Mutating a nanobody against a mycobacterial monooxygenase

The target is a monooxygenase from the Mycobacterium ulcerans group, or possibly one domain of it: MSAREQHASTTVGIVLMKSEEADGTVAYFTAECPQVRIQDRHTFYLCETEGMIRIPLAEVEEFLGKPLTMSRFLVVMSSYYGRARVEDDAFVITSEMSQLEPASS

The starting binder is a nanobody of 122 residues: DVQLVESGGGLVQPGGSLRLSCAASGFISSLNIMGWFRQAPGKEREFIGAIFPGNGRTFYAVSEKGRFTISRDNSKNTLYLQMNSLRPEDTAVYYCAALNLNYLGSSQFQYWGQGTLVTVSS

Folding the sequences together gives this model.
């Protein structure tokens, strides 16, 4: 548990419910982010890496050949661990350790 | 234990068409994604597109949109790349690749064929 909790503070992850949008996101990872580890759990994908996952929806849209809004993407992404934010049409998740403010400041 | 063998490469004139095949054998039921790549002389290997065998969905690199089509014959475990409107810049070795997402927990393609050469020359 403590090793997983420490690993979780440097590891980030997302869960994508299987769908056309999830398959497009996985294809994006295989093309552009091979460091992302992906497990096929039958009804969903578990995607994990160290430090950061950044998913620019415009690039996923190009693979899909159809529009992908952030609201639609967030329906597909059922859960995550890490610190999530949306910036400039990208979903970004970073490790909580990398987002801590400096203690001496 | 997956083997991939490409075929169908050759010499073709600009504007022509060519269909590449990739025969897959071994533990192919576990493959989540199959795809095509190419490598021109002096360049890095380039992703063309992929197919998800379980549902038939295909995805393409933006640069290949509209000219290349990926398809699969489930009964023969064969992946195809239909290339139309070929240009000299398409000259490359074309590779079939496959990925079992649950093996090693990686999104990198794990299995590769030896490639088939396509030469587009006038």
């Amino acid at each position: 548990m403590s090793a997983r909790e420490q690993h979780a503070s440097t590891t980030v992850g997302i869960v994508l419910m299987k769908s056309e949008e999830a398959d497009g996101t996985v294809a994006y990872f295989t093309a552009e982010c091979p460091q992302v580890r992906i497990q096929d759990r039958h009804t969903f994908y578990l995607c994990e890496t160290e430090g950061m996952i950044r998913i620019p929806l415009a690039e996923v849209e190009e693979f899909l050949g159809k529009p992908l809004t952030m609201s639609r993407f967030l329906v597909v992404m059922s859960s995550y661990y890490g610190r999530a934010r949306v910036e400039d049409d990208a979903f970004v998740i970073t490790s909580e350790m990398s987002q801590l403010e400096p203690a001496s400041s | 234990d997956v083997q991939l063998v490409e075929s169908g490469g050759g010499l073709v004139q600009p504007g022509g068409s060519l269909r590449l095949s990739c025969a897959a054998s071994g533990f192919i039921s576990s493959l989540n994604i199959m795809g095509w790549f190419r490598q021109a002389p002096g360049k890095e290997r380039e992703f063309i597109g992929a197919i998800f065998p379980g549902n038939g969905r295909t995805f393409y690199a933006v640069s290949e949109k509209g000219r290349f089509t990926i398809s699969r014959d489930n009964s023969k475990n064969t992946l195809y790349l239909q290339m139309n409107s070929l240009r000299p810049e398409d000259t490359a070795v074309y590779y079939c690749a496959a990925l079992n997402l649950n093996y090693l927990g990686s999104s990198q393609f794990q299995y590769w064929g030896q490639g088939t050469l396509v030469t587009v020359s006038s």

The site on the target includes a helical face from E20 to A31, another helical stretch at E62 to L64, and a loop through P34 and V36 that leads into strand residues R37 to D40, with Y45 nearby. The binder's CDR2 loop and its framework residues F47 and V62 cover the helices. CDR3 lies along the loop and strands, and N32 of CDR1 hydrogen bonds to target D40. Numbering is sequential along each chain and follows no antibody scheme.

All structures and binding effects described here are computed, and none has been measured. Each candidate is made by mutating the baseline, the best binder so far.

The first candidate combines F59I and Q108H. F59 in CDR2 lies against target D23, G24, A27, F63 and L64, while Q108 in CDR3 rests on target P34. Should both be adopted, the target is predicted to be held far more weakly. No reliable complex emerges. Isoleucine may be unable to span both helices as the ring does, though either mutation could be responsible.

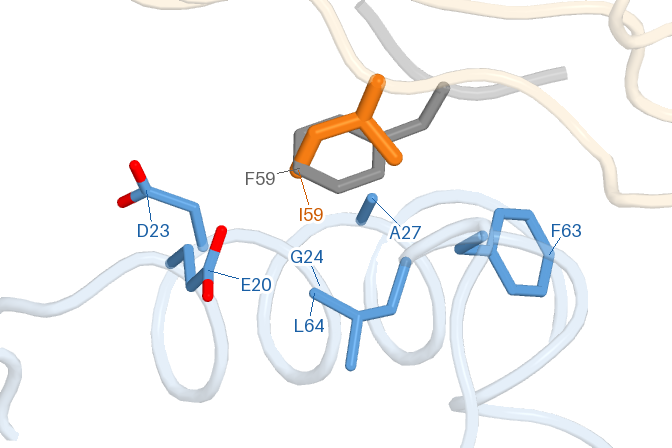
F59I, with the old side chain gray, the new one orange, and target residues including D23, A27 and F63 blue. Each close-up shows one of several predicted models, with close polar atoms joined by dashes; the text follows the consensus of the predictions, so the two can differ.

F52Y adds a hydroxyl to a CDR2 ring that sits against target D23 and V26. Its predicted effect on binding is a large impairment. The binder can no longer be placed with confidence, which suggests that this spot has little room for an added polar group.

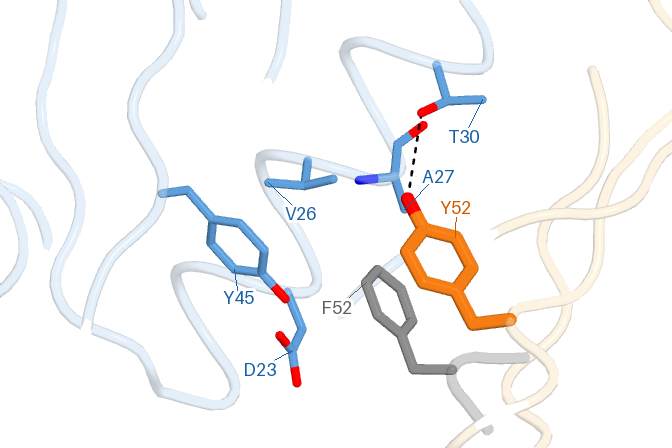
F52Y among target D23, V26, A27, T30 and Y45.

N55D changes a CDR2 amide that hydrogen bonds to target D23. In this mutant, computed binding is greatly diminished. The pose becomes uncertain, plausibly because aspartate replaces a hydrogen bond donor with a negative charge facing another acid.

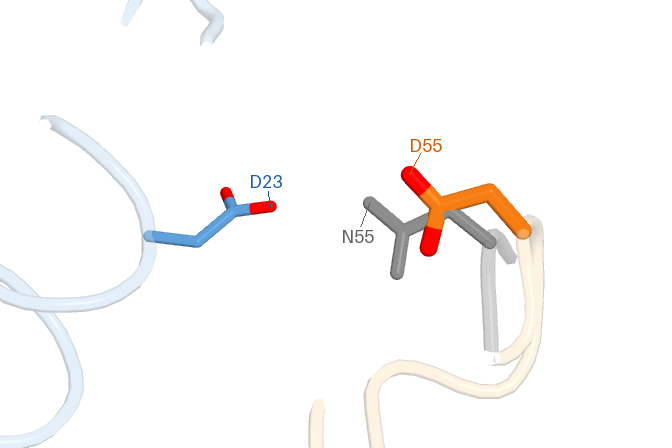
N55D beside target D23.

I33M and Q108N come next. I33 in CDR1 grazes target V26 and T30, and Q108 leans on target P34. With this pair, the target is expected to be held more weakly. M33 reaches target A27, but the shorter N108 nearly loses P34. The new contact may not repay that loss, although the two effects are not separated.

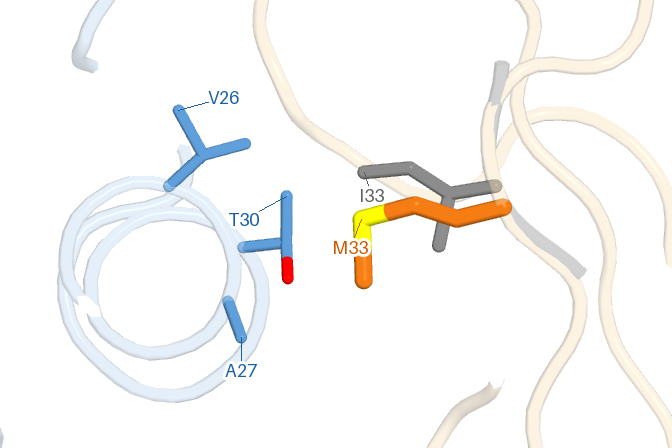
I33M near target V26, A27 and T30.

R57N is paired with G105E. R57 in CDR2 lies along target E20 and forms a salt bridge with target D23, while G105 in CDR3 skims target R37 and I38. A large impairment of binding is predicted. No dependable pose remains to show whether the cost lies in removing the arginine, in replacing a flexible glycine with an acid, or in both.

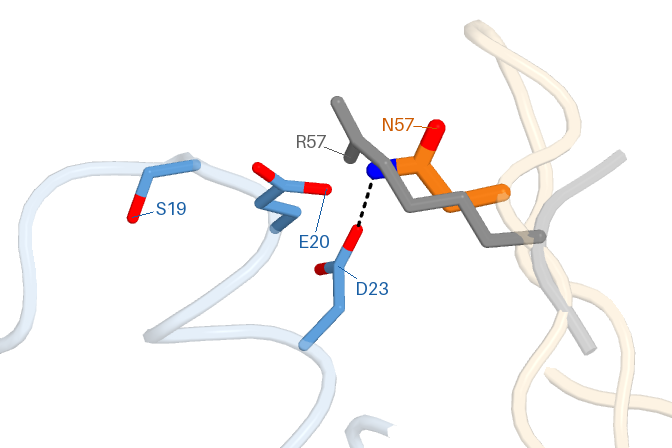
R57N with target S19, E20 and D23.

L101Y and G105D both alter CDR3, where L101 nestles against target I38 and Y45 and G105 passes close to target R37 and I38. The mutant's modelled binding is sharply diminished, and its placement is unresolved. Tyrosine may be too large for the leucine's niche, or aspartate may distort the loop.

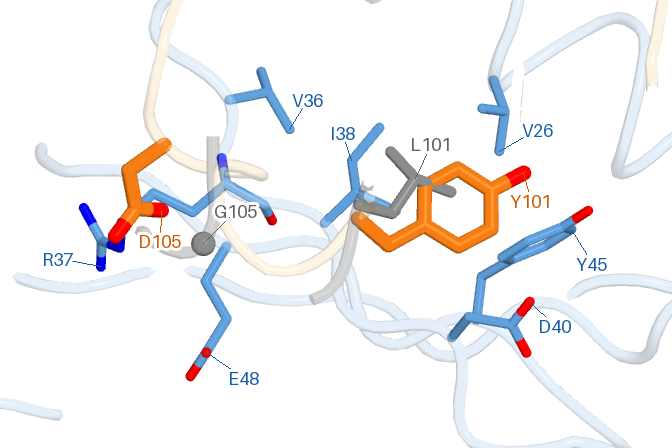
L101Y and G105D laid onto the baseline's pose, near target R37, I38, D40 and Y45.

F109Y adds a hydroxyl to a CDR3 ring that only brushes target T30. Should it be adopted, the target is predicted to be held more tightly. Y109 now sits against T30, binder L99 also gains contact with T30, and binder F52 reaches target A27. The tyrosine seems to settle the binder more closely onto the helix. F109Y enters the baseline.

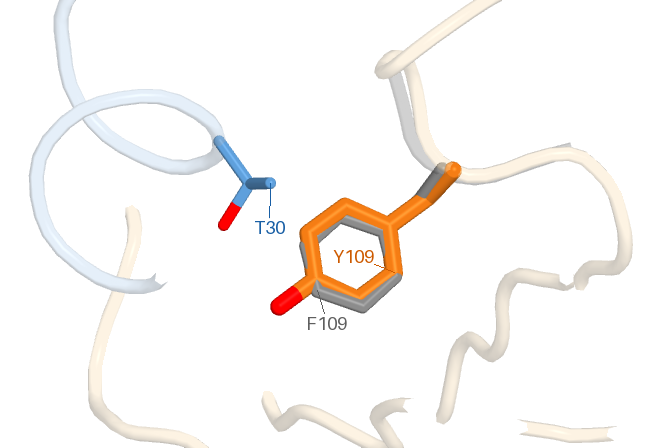
F109Y next to target T30.

F52M and L101D replace two hydrophobic residues. In the new baseline F52 touches target D23, V26 and A27, and L101 touches target I38, D40 and Y45. The prediction is a severe impairment, with no convincing bound arrangement. Methionine lacks the flat face of the ring, and aspartate would put a charge between hydrophobic groups and target D40, so either could contribute.

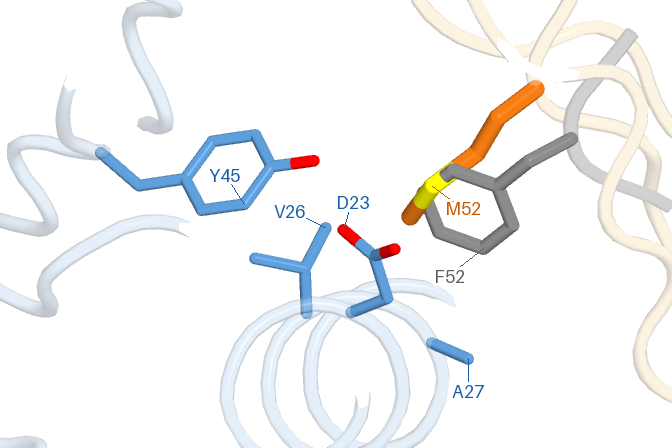
F52M among target D23, V26, A27 and Y45.

F59N puts a small amide in place of the ring covering target D23, G24, A27, F63 and L64. Computed binding is greatly diminished, and the complex is poorly defined. This single mutation supports what the pair containing F59I could only suggest: the surface between the helices probably needs a broad hydrophobic side chain.

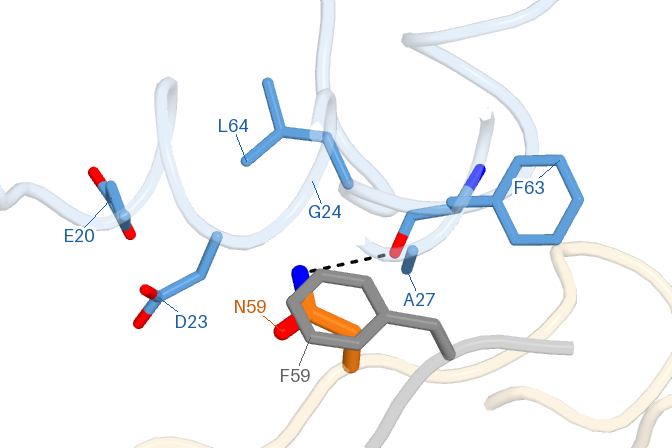
F59N with target D23, G24, A27, F63 and L64.

L99I and S107G are both in CDR3. L99 contacts target T30, while S107 contacts target T30 and I38 and hydrogen bonds to the backbone of target P34 and V36. With both adopted, the target is expected to be held more tightly. I99 keeps the T30 contact, whereas G107 makes only faint contact with target T30, P34 and V36 to I38. The contacts do not explain the gain, though glycine or the branched isoleucine might favor a better loop shape. Both mutations join F109Y in the baseline.

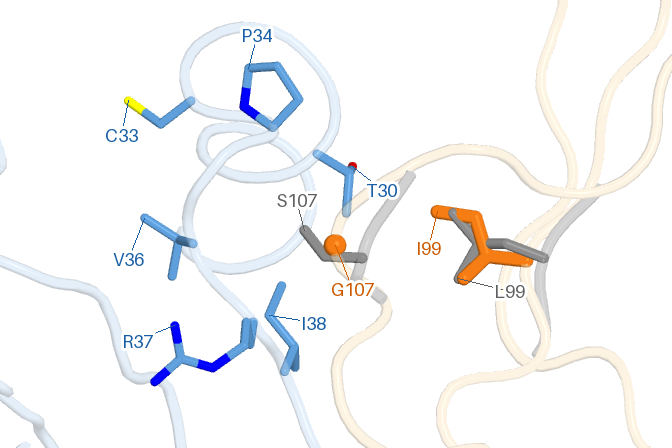
S107G and L99I near target T30, P34, V36 and I38.

G105Q gives a side chain to a position that just reaches target R37. For predicted binding, it is a probable wash. Q105 makes a backbone hydrogen bond with the backbone of target I38 and lies against target Q39, gains perhaps offset by the cost of ordering a long side chain. The baseline keeps its glycine.

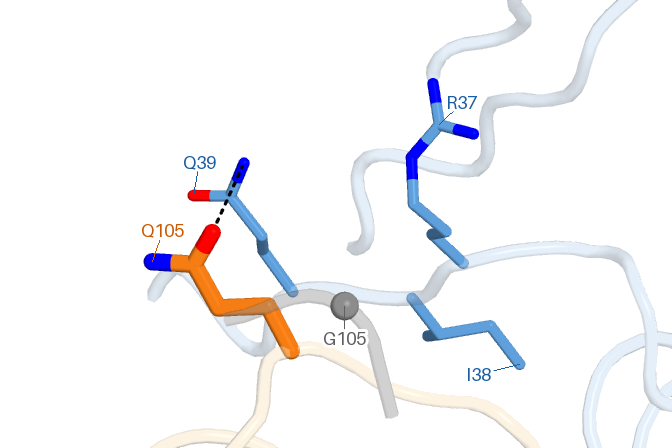
G105Q alongside target R37, I38 and Q39.

N55V removes the amide that hydrogen bonds to target D23. In this mutant, predicted binding is much diminished. V55 makes only glancing contact with D23 and has no side-chain donor. Together with N55D, this points to the hydrogen bond as the likely value of the asparagine.

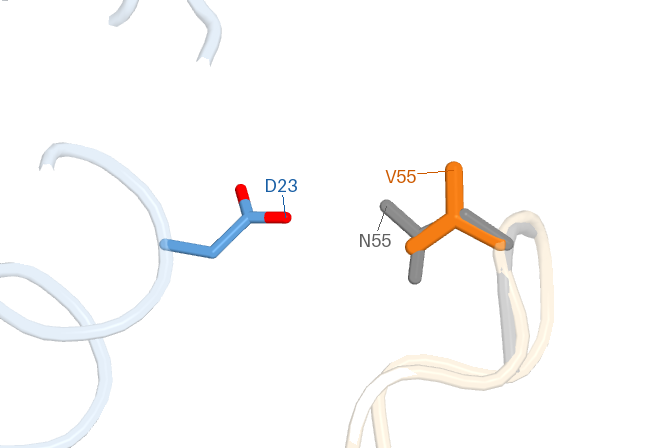
N55V beside target D23.

N55V is now combined with L104I, so the same partner of target D23 changes along with a CDR3 residue that has no lasting target contact. Should the pair be adopted, a far weaker hold is expected. V55 again scarcely meets D23, and I104 forms no stable contact. The valine is probably enough to account for the result.

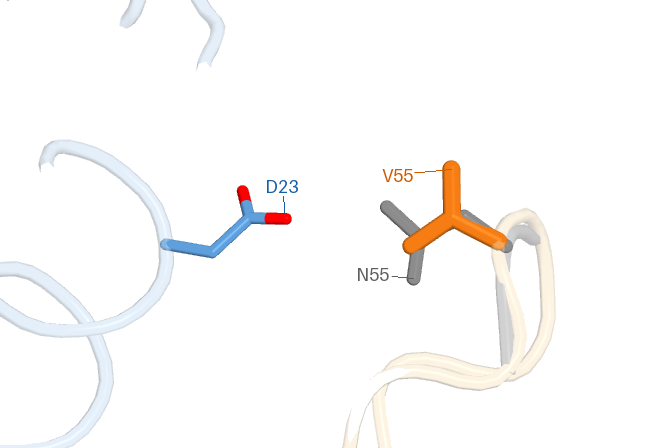
N55V and target D23 in the candidate that also carries L104I.

F52Y and N55R enlarge two CDR2 residues, the ring against target D23, V26 and A27 and the amide bonded to D23. The computed effect is a large impairment, and no trustworthy pose is found. Arginine might in principle pair with D23, but it does not rescue F52Y, and its own effect remains unknown.

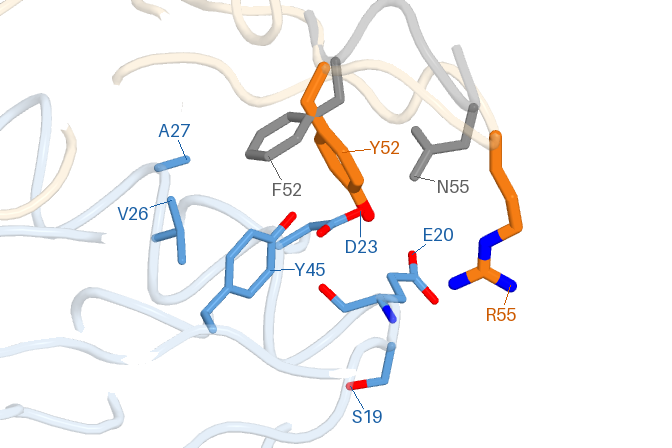
F52Y and N55R laid onto the baseline's pose, near target E20, D23, V26 and A27.

I33F and G105D change residues in marginal contact, I33 with target V26 and T30 and G105 with target R37. Modelled binding is greatly diminished, with no settled placement. The ring may crowd the helix. However, every candidate with an acid at binder position 105 has fared badly despite the nearby arginine, always alongside another mutation.

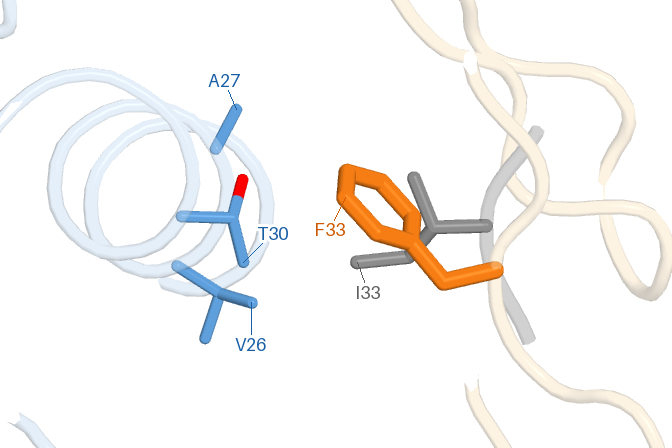
I33F near target V26, A27 and T30.

S106F and G107E add bulk to CDR3. S106 skims target R37 and I38, and G107 lies lightly over these and target T30, P34 and V36. With both adopted, the target is predicted to be held far more weakly. F106 retains only a trace of contact with R37, and E107 with P34. This stretch may need small residues to approach the target.

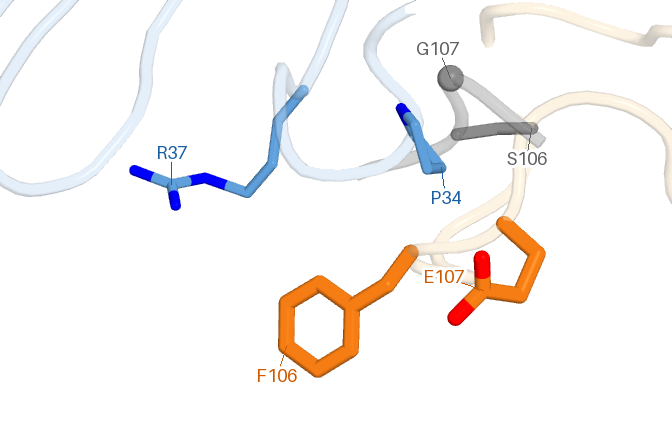
G107E and S106F near target P34 and R37, with the old binder laid onto the new pose.

L104Y is paired with Y109L. L104 has no persistent target contact, while Y109 rests on target T30. A large impairment is predicted. Y104 reaches target Q39, but L109 disengages, binder L101 loses target D40, and binder Q108 loses target P34. Given the earlier effect of F109Y, loss of that tyrosine is a plausible cause, though it is not isolated here.

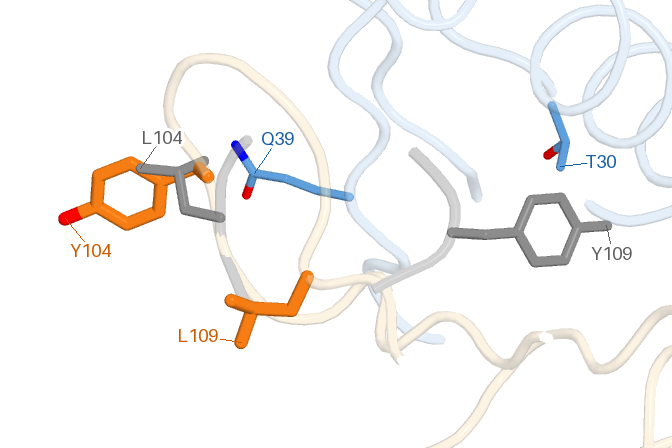
L104Y and Y109L with target T30 and Q39.

G105L and Q108S alter the glycine that grazes target R37 and the glutamine lying on target P34. The mutant's computed binding is sharply diminished, and its pose is in doubt. Serine may be too short to cover the proline. Leucine could also contribute, although G105Q shows that a side chain can fit there.

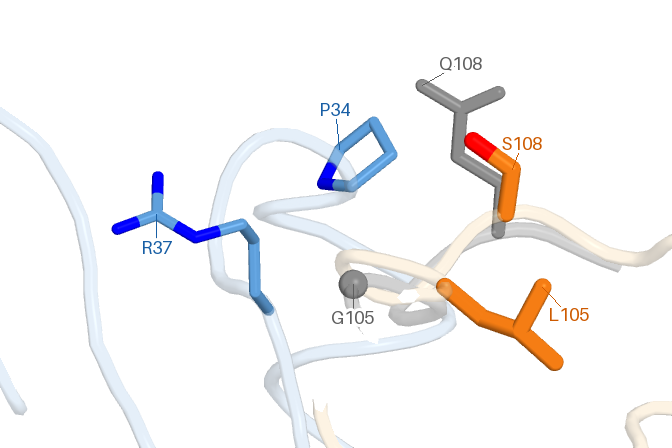
G105L and Q108S laid onto the baseline's pose, near target P34 and R37.

G54E and R57N both lie in CDR2. G54 makes no regular target contact, while R57 lies along target E20 and forms the salt bridge with target D23. Should both be adopted, the target is predicted to be held more tightly. E54 forms a salt bridge with target K18, despite approaching the like charge of target D40, and N57 hydrogen bonds to D23. The loop probably benefits from gaining a partner while keeping D23 engaged, though neither mutation can be credited alone. The result also casts suspicion on G105E in the earlier pair with R57N. Both mutations are carried forward.

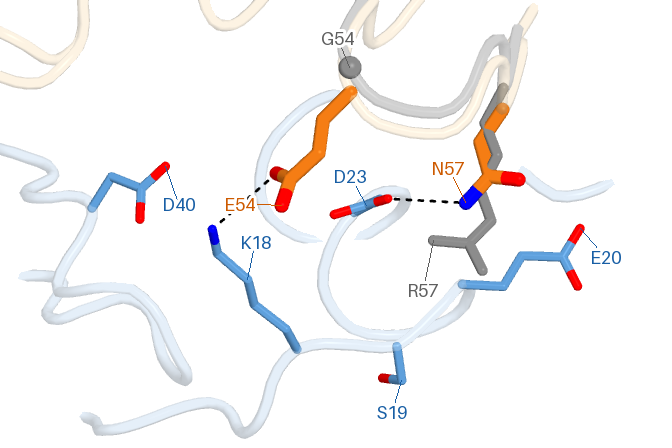
R57N and G54E with target K18, E20, D23 and D40.

The best design carries G54E, R57N, L99I, S107G and F109Y. It is predicted to bind far better than the starting nanobody, and its interface is modelled with confidence: DVQLVESGGGLVQPGGSLRLSCAASGFISSLNIMGWFRQAPGKEREFIGAIFPENGNTFYAVSEKGRFTISRDNSKNTLYLQMNSLRPEDTAVYYCAAINLNYLGSGQYQYWGQGTLVTVSS

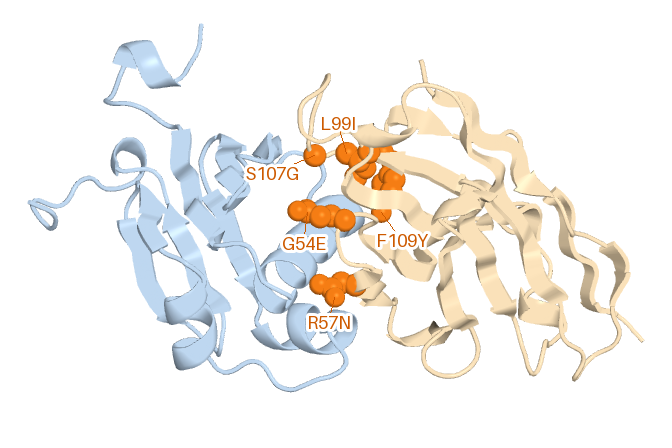
The final complex, with the target pale blue, the binder pale orange and the mutated side chains as orange spheres.

For this target, the predictions favor hydrophobic cover bordered by specific polar contacts. Binder F52 and F59 cover the helices with support from F47 and V62, and L101 fits against target I38 and Y45. Target D23 is best served by hydrogen bond donors, N55 and N57 in the best design, while binder N32 and N102 bond to target D40. Glutamate at 54, facing target K18, is favored together with N57. In CDR3 the predictions favor I99 with G107, glutamine at 108 against target P34, and tyrosine at 109, although its T30 contact is not prominent in the final complex.

They disfavor a hydroxyl on binder F52, a small polar residue at 59, and an acid or valine at 55. On the weaker evidence of paired mutations, they also discourage replacing L101, Q108 or Y109, placing an acid at 105, and adding bulk at 33, 106 or 107.